# Design review: a minibinder against a Bradyrhizobium NepR domain protein

The target was an anti-sigma factor NepR domain-containing protein from Bradyrhizobium, possibly a single domain of it. Its binding site was mostly helical, with both nonpolar and charged side chains.

Target sequence: MAKAVASDAKPDTATANSMPPARDPKLAVEEEYQMARRLNTVQSLELFIARHPDDPLAARARADLRSLSR

Starting binder, 77 residues: STLAERAKELFKMYIKQLKDEPEYKKHIERKVKEMEAAEELASLLQIVLMLYGGAISPEVFEEIKRELEKIKKELNN

The site spanned target E32 to L39 on one helix and Q43 to R51 on the next, plus loop residues T41, H52 and P53. The binder met it with helices 2 and 3 and its loop residue E21. All structures and binding effects here were computed rather than measured, and may be mistaken.

## The patch around target Q43 and L47

The first mutant carried L44F, and the prediction was greatly enhanced binding. On binder helix 3, leucine had rested against target Q43, whereas phenylalanine reached target L47 as well, probably burying more nonpolar surface. Binder Y52 also gained a hydrogen bond to target E32, while binder L51 left target L39. The change was kept.

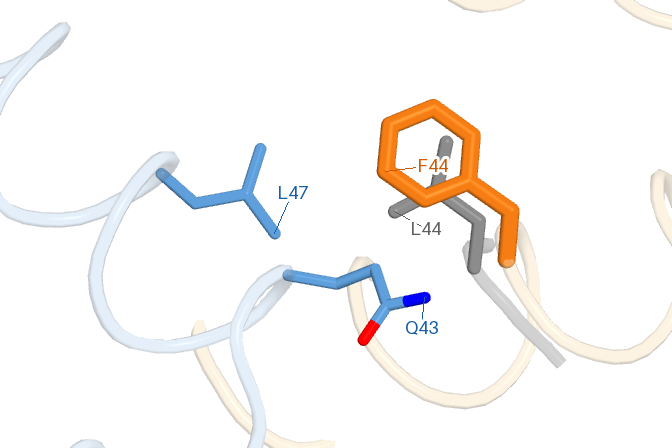
L44F beside target Q43 and L47, with the old side chain gray, the new one orange and target residues blue. Here and below, any dashes link polar atoms that lie close in one sampled model; only those that persist from model to model count as bonds in the text.

Here I28L and I47V together lowered predicted binding relative to the best design so far. Binder I28 had lain against target L47, and binder I47 against target Q43 and S44. Both replacements only grazed the target, suggesting that shape mattered as well as hydrophobicity, though neither change was tested alone.

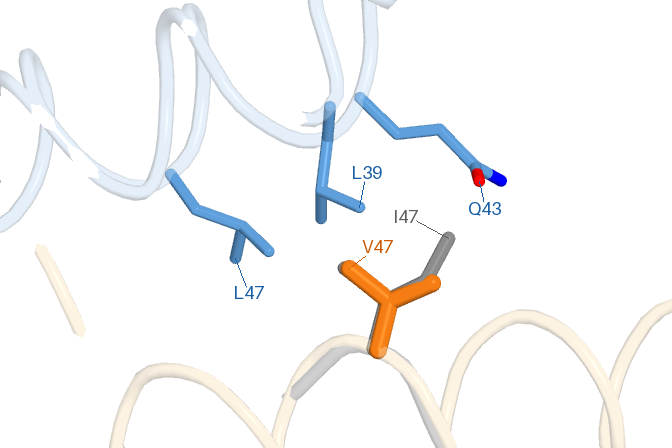
I47V near target L39, Q43 and L47, with the old binder laid onto the new pose.

The I47N mutant's predicted grip on the target was looser than before. Asparagine traded the packing against target Q43 and S44 for a hydrogen bond to Q43, and binder Y52 lost its bond to target E32. The new polar contact apparently did not repay those losses.

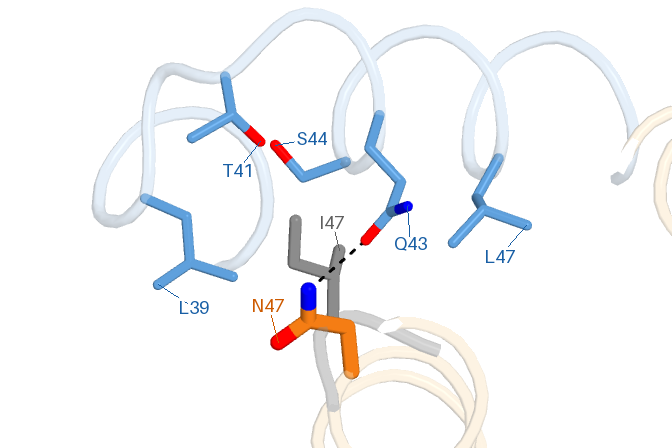
I47N among target L39, T41, Q43, S44 and L47.

## Helix 3 opposite target E32

For E23K with G54F, the predicted call was enhanced binding. Binder position 23, on helix 2, went from brushing target A50 to brushing A50 and P53. Glycine 54 had made no steady contact, but phenylalanine lay against target E32. The ring seemed the likelier contributor, although this pair could not establish that. Both changes were carried forward.

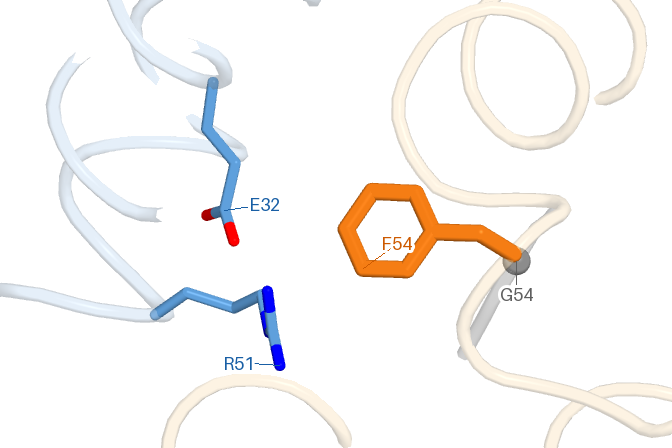
G54F with target E32 and R51.

Here F54N lowered modelled binding. Asparagine gave up the contact with target E32 and found no lasting replacement. This supported a role for the ring, which could cover the glutamate's nonpolar stem better than a short amide.

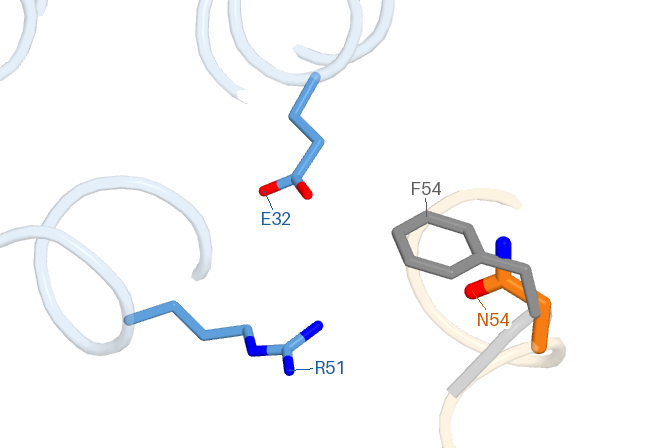
F54N with target E32 and R51.

The Y52E mutant's computed grip was far looser. Tyrosine had hydrogen-bonded to target E32 and nestled among target E32, L47, F48 and R51. With glutamate, the binder could not be placed reliably, so its new contacts were unknown. Removing the ring and bringing a negative charge toward target E32 were plausible causes.

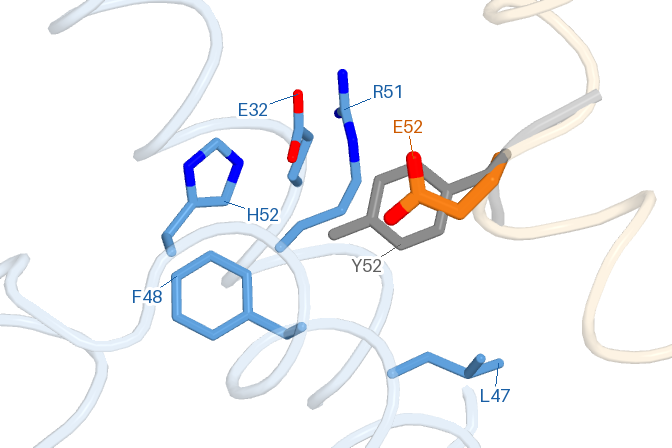
Y52E laid onto the earlier pose, with target E32, L47, F48, R51 and H52.

Next came L51R, predicted to reduce binding sharply. Binder L51 had sat among target M35, A36, S44 and L47, spanning both helices. The arginine touched target M35, A36 and L39 and bonded to the backbone of E32, but no longer reached the other helix. The pose shifted, and binder Y24 and I28 came off target L47. This largely nonpolar spot seemed ill suited to a long, charged side chain.

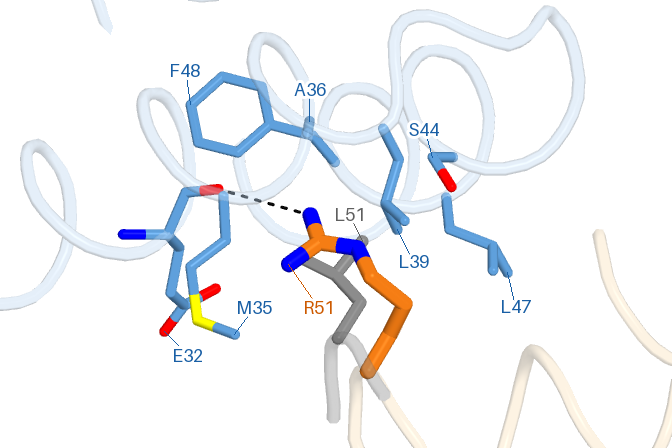
Binder L51R among target E32, M35, A36, L39, S44, L47 and F48.

## Helices 2 and 3 around target E46, R51 and E32

Here H27N with I28V lowered predicted binding greatly. Binder H27 had covered target E46 and A50, while asparagine kept only A50. Valine at 28 scarcely reached target L47, where isoleucine had packed. Shortening both side chains probably thinned the contact along helix 2, but their shares of the loss were unresolved.

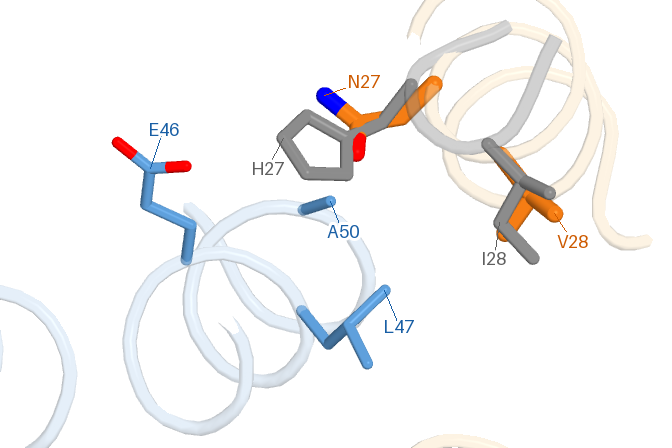
H27N and I28V with target E46, L47 and A50.

The F54L mutant's expected grip was much looser than that of the best design so far. Leucine left target E32 and only skimmed target R23. The pose moved, and binder K31 lost its salt bridge to target E46. Since asparagine had also fallen short, position 54 appeared to favor the ring's size and shape over hydrophobicity alone.

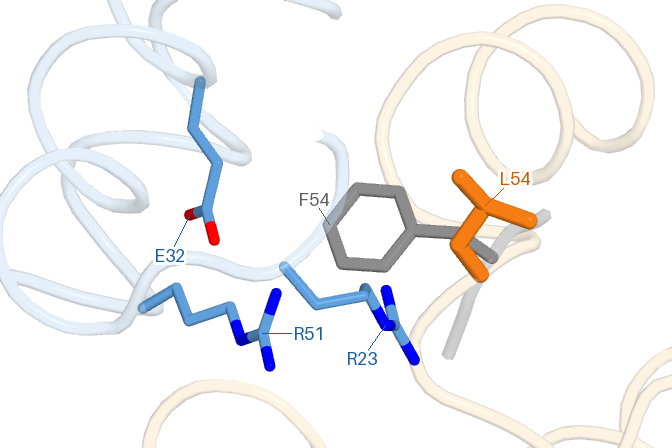
F54L with target R23, E32 and R51.

For A55L, the prediction was enhanced binding. Alanine on binder helix 3 had made no stable contact, whereas leucine reached target R51. Arginine carries a run of methylene groups beneath its charged tip, which likely offered leucine a surface to lean on. This mutant became the best design so far.

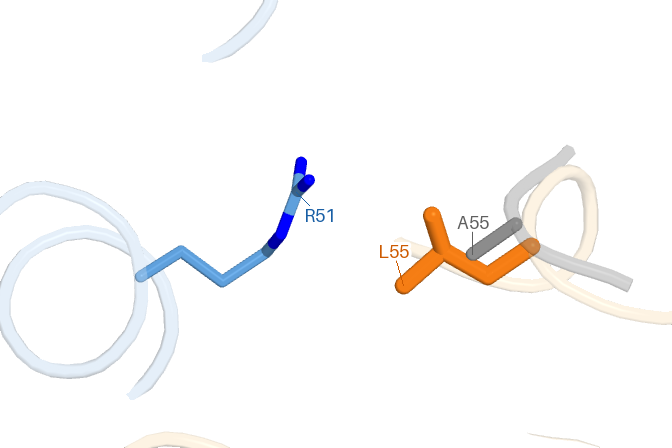
A55L beside target R51.

Here Y24D with L55D lowered computed binding steeply. Binder Y24 had covered target L47, A50 and R51, and binder L55 had also leaned on that arginine. No dependable pose emerged for the mutant. Two short acids probably could not replace that packing, even near a positive charge, though neither could be blamed individually.

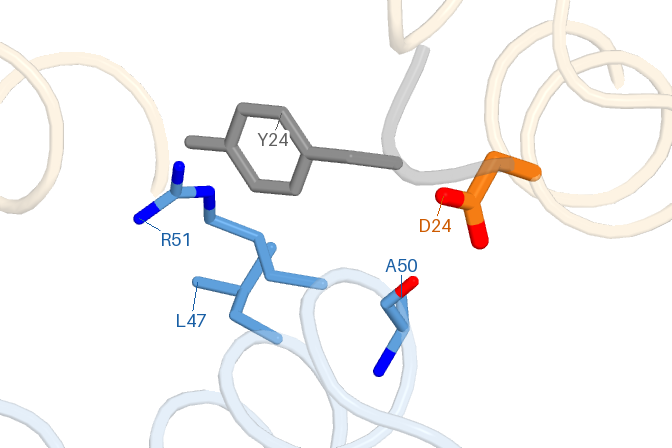
Y24D laid onto the earlier pose, with target L47, A50 and R51.

With E21V and Y52F, the predicted grip was looser than before. Valine in the binder's loop lost the salt bridge to target R51 and hardly touched it. Phenylalanine retained the tyrosine's packing partners but lacked the hydroxyl that bonded to target E32. Either missing polar contact, or both, could have explained the decline.

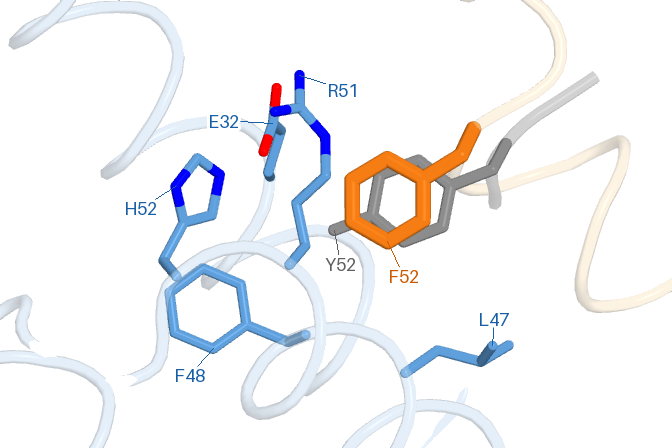
Y52F among target E32, L47, F48, R51 and H52.

The predicted call on Y52K was greatly reduced binding. Lysine formed a salt bridge with target E32 and still touched target L47 and R51, but it lost target F48 and put a positive charge near that arginine. Several other binder contacts rearranged too. With an acid and a base both nearby, this spot seemed to suit a neutral ring better than either charge.

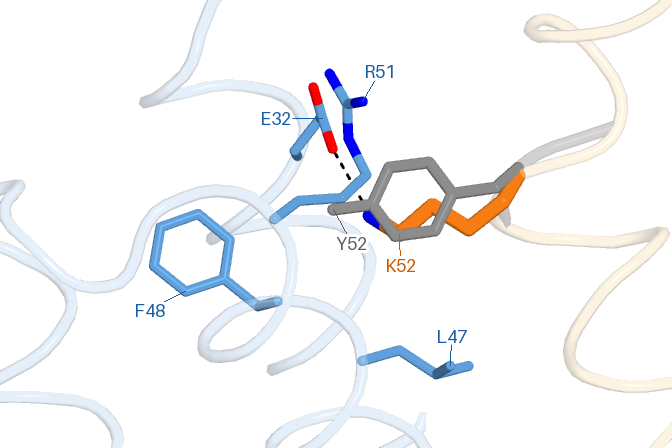
Y52K with target E32, L47, F48 and R51, the old binder laid onto the new pose.

## The flanks near target Q43, A50 and R51

Here F44Y kept predicted binding about steady. Tyrosine lay against target Q43 and L47 just as phenylalanine had, suggesting that the ring did the work and the hydroxyl added little. Binder F44 stayed.

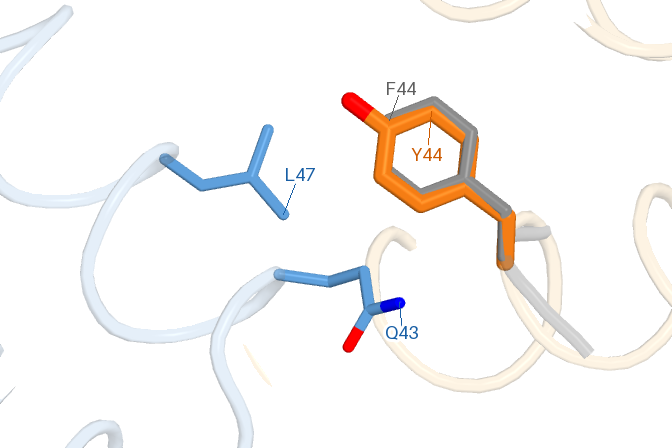
F44Y beside target Q43 and L47.

The A42V mutant's modelled grip was neither appreciably tighter nor looser. Although this position lay on binder helix 3, neither side chain made steady contact with the target, which probably explained the indifference. Alanine was retained.

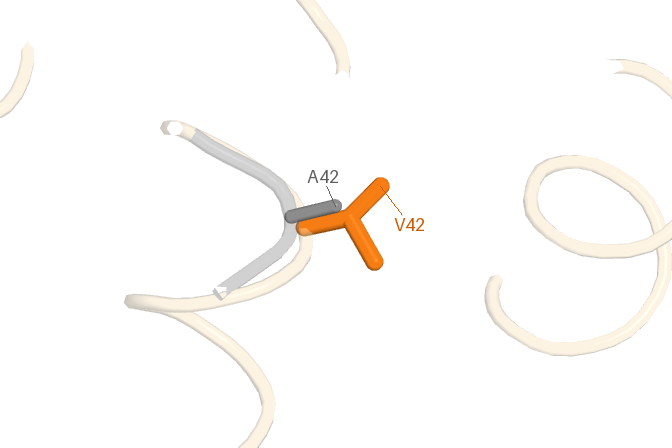
A42V, with no target residue close enough to be drawn.

L55E followed, and was predicted to reduce binding. Glutamate exchanged leucine's packing against target R51 for a salt bridge. Meanwhile binder Y52 lost target F48, and binder F54 lost target E32. The charge pair apparently did not make up for the packing lost around it.

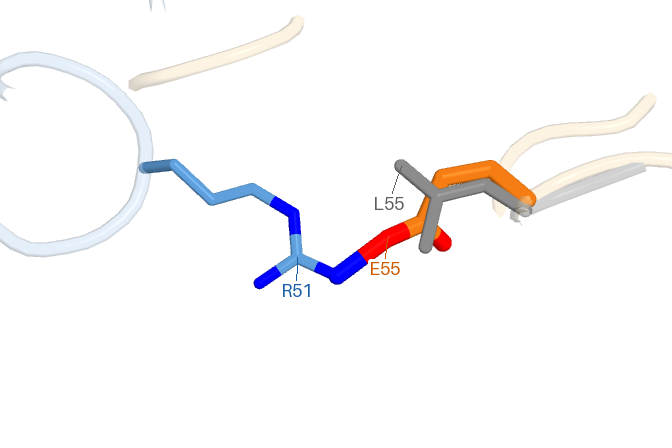
L55E beside target R51, with the old binder laid onto the new pose.

Here K23T left computed binding roughly unchanged. Lysine had only brushed target A50 and P53, while threonine hydrogen-bonded to the backbone of A50. Such a bond at the rim may have been worth little more than one to water. Binder K23 remained.

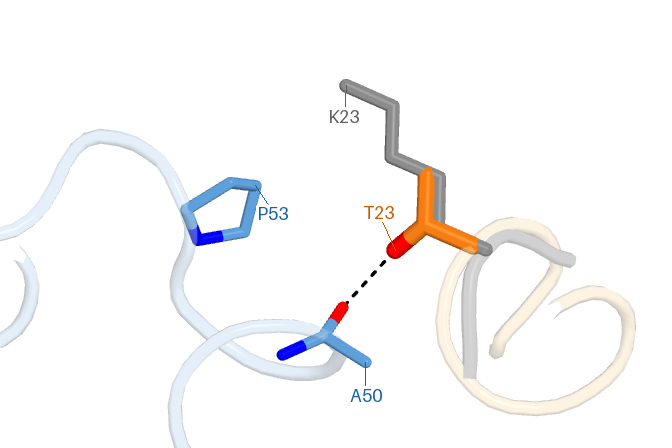
K23T near target A50 and P53.

The L55Y mutant's predicted grip was far looser than before. Tyrosine kept contact with target R51 and added a hydrogen bond to target E32. As with glutamate, however, binder Y52 came off target F48 and binder F54 off target E32. The larger ring may have disturbed its neighbors, though the contacts did not fully explain the size of the drop.

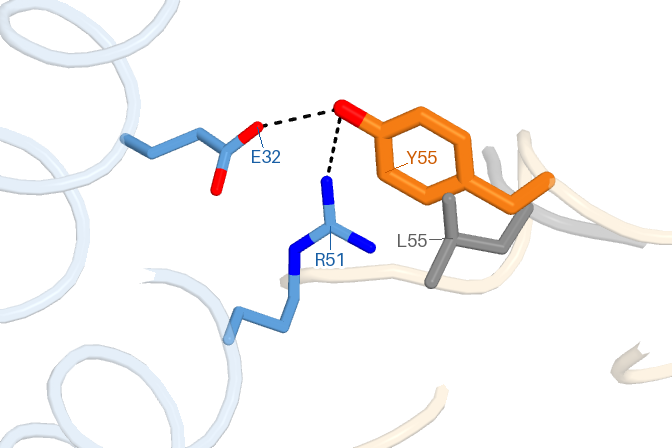
L55Y with target E32 and R51.

For H27V with I47H, the prediction was reduced binding. Valine at 27 kept target A50 but lost target E46, as asparagine had. Histidine at 47 preserved the packing against target T41, Q43 and S44 and added a hydrogen bond to T41, while binder I28 slipped off target L47. The losses on helix 2 may have outweighed that bond, but the two changes were not separated.

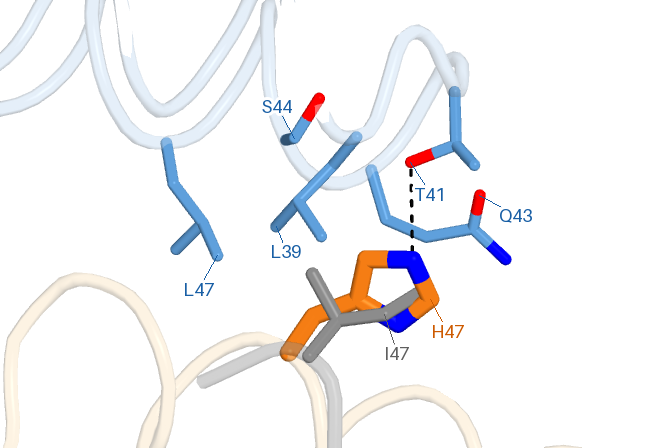
I47H among target L39, T41, Q43, S44 and L47.

## The whole interface

The best design overall carried E23K, L44F, G54F and A55L. Its predicted binding was far better than that of the start, and its interface was modelled with confidence.

Final binder: STLAERAKELFKMYIKQLKDEPKYKKHIERKVKEMEAAEELASFLQIVLMLYGFLISPEVFEEIKRELEKIKKELNN

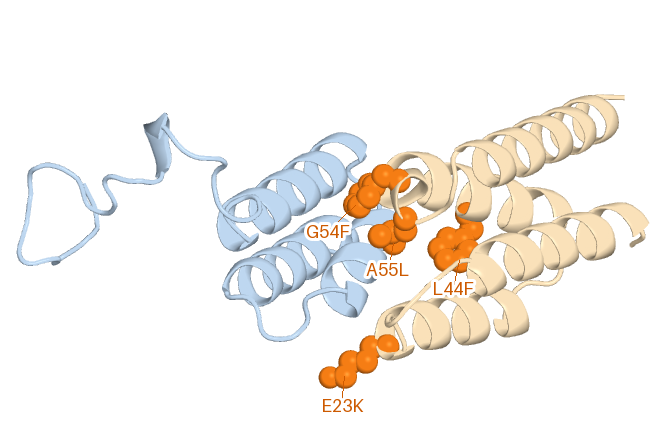
The final complex, with the target pale blue, the binder pale orange and the side chains changed from the start as orange spheres.

The predictions favored a binder whose helix 3 covered the site with well-fitted nonpolar and aromatic side chains. They preferred phenylalanine or tyrosine at 44, isoleucine at 47, and leucine at 51 between the target's helices. Tyrosine at 52 combined packing with a hydrogen bond to target E32, while phenylalanine at 54 and leucine at 55 lay against target E32 and R51, respectively. Binder V48 and M50 also made contact but were never varied.

On helix 2, the predictions favored keeping Y24, H27 and I28, along with E21 in the loop, although that evidence came only from paired changes. Binder K31 supplied a salt bridge to target E46, and positions 23 and 42 appeared tolerant. The changes to avoid, by these predictions, were charges at binder 51, 52 or 55, tyrosine at 55, smaller side chains at 54, and hydrogen bonds or salt bridges gained at the expense of packing.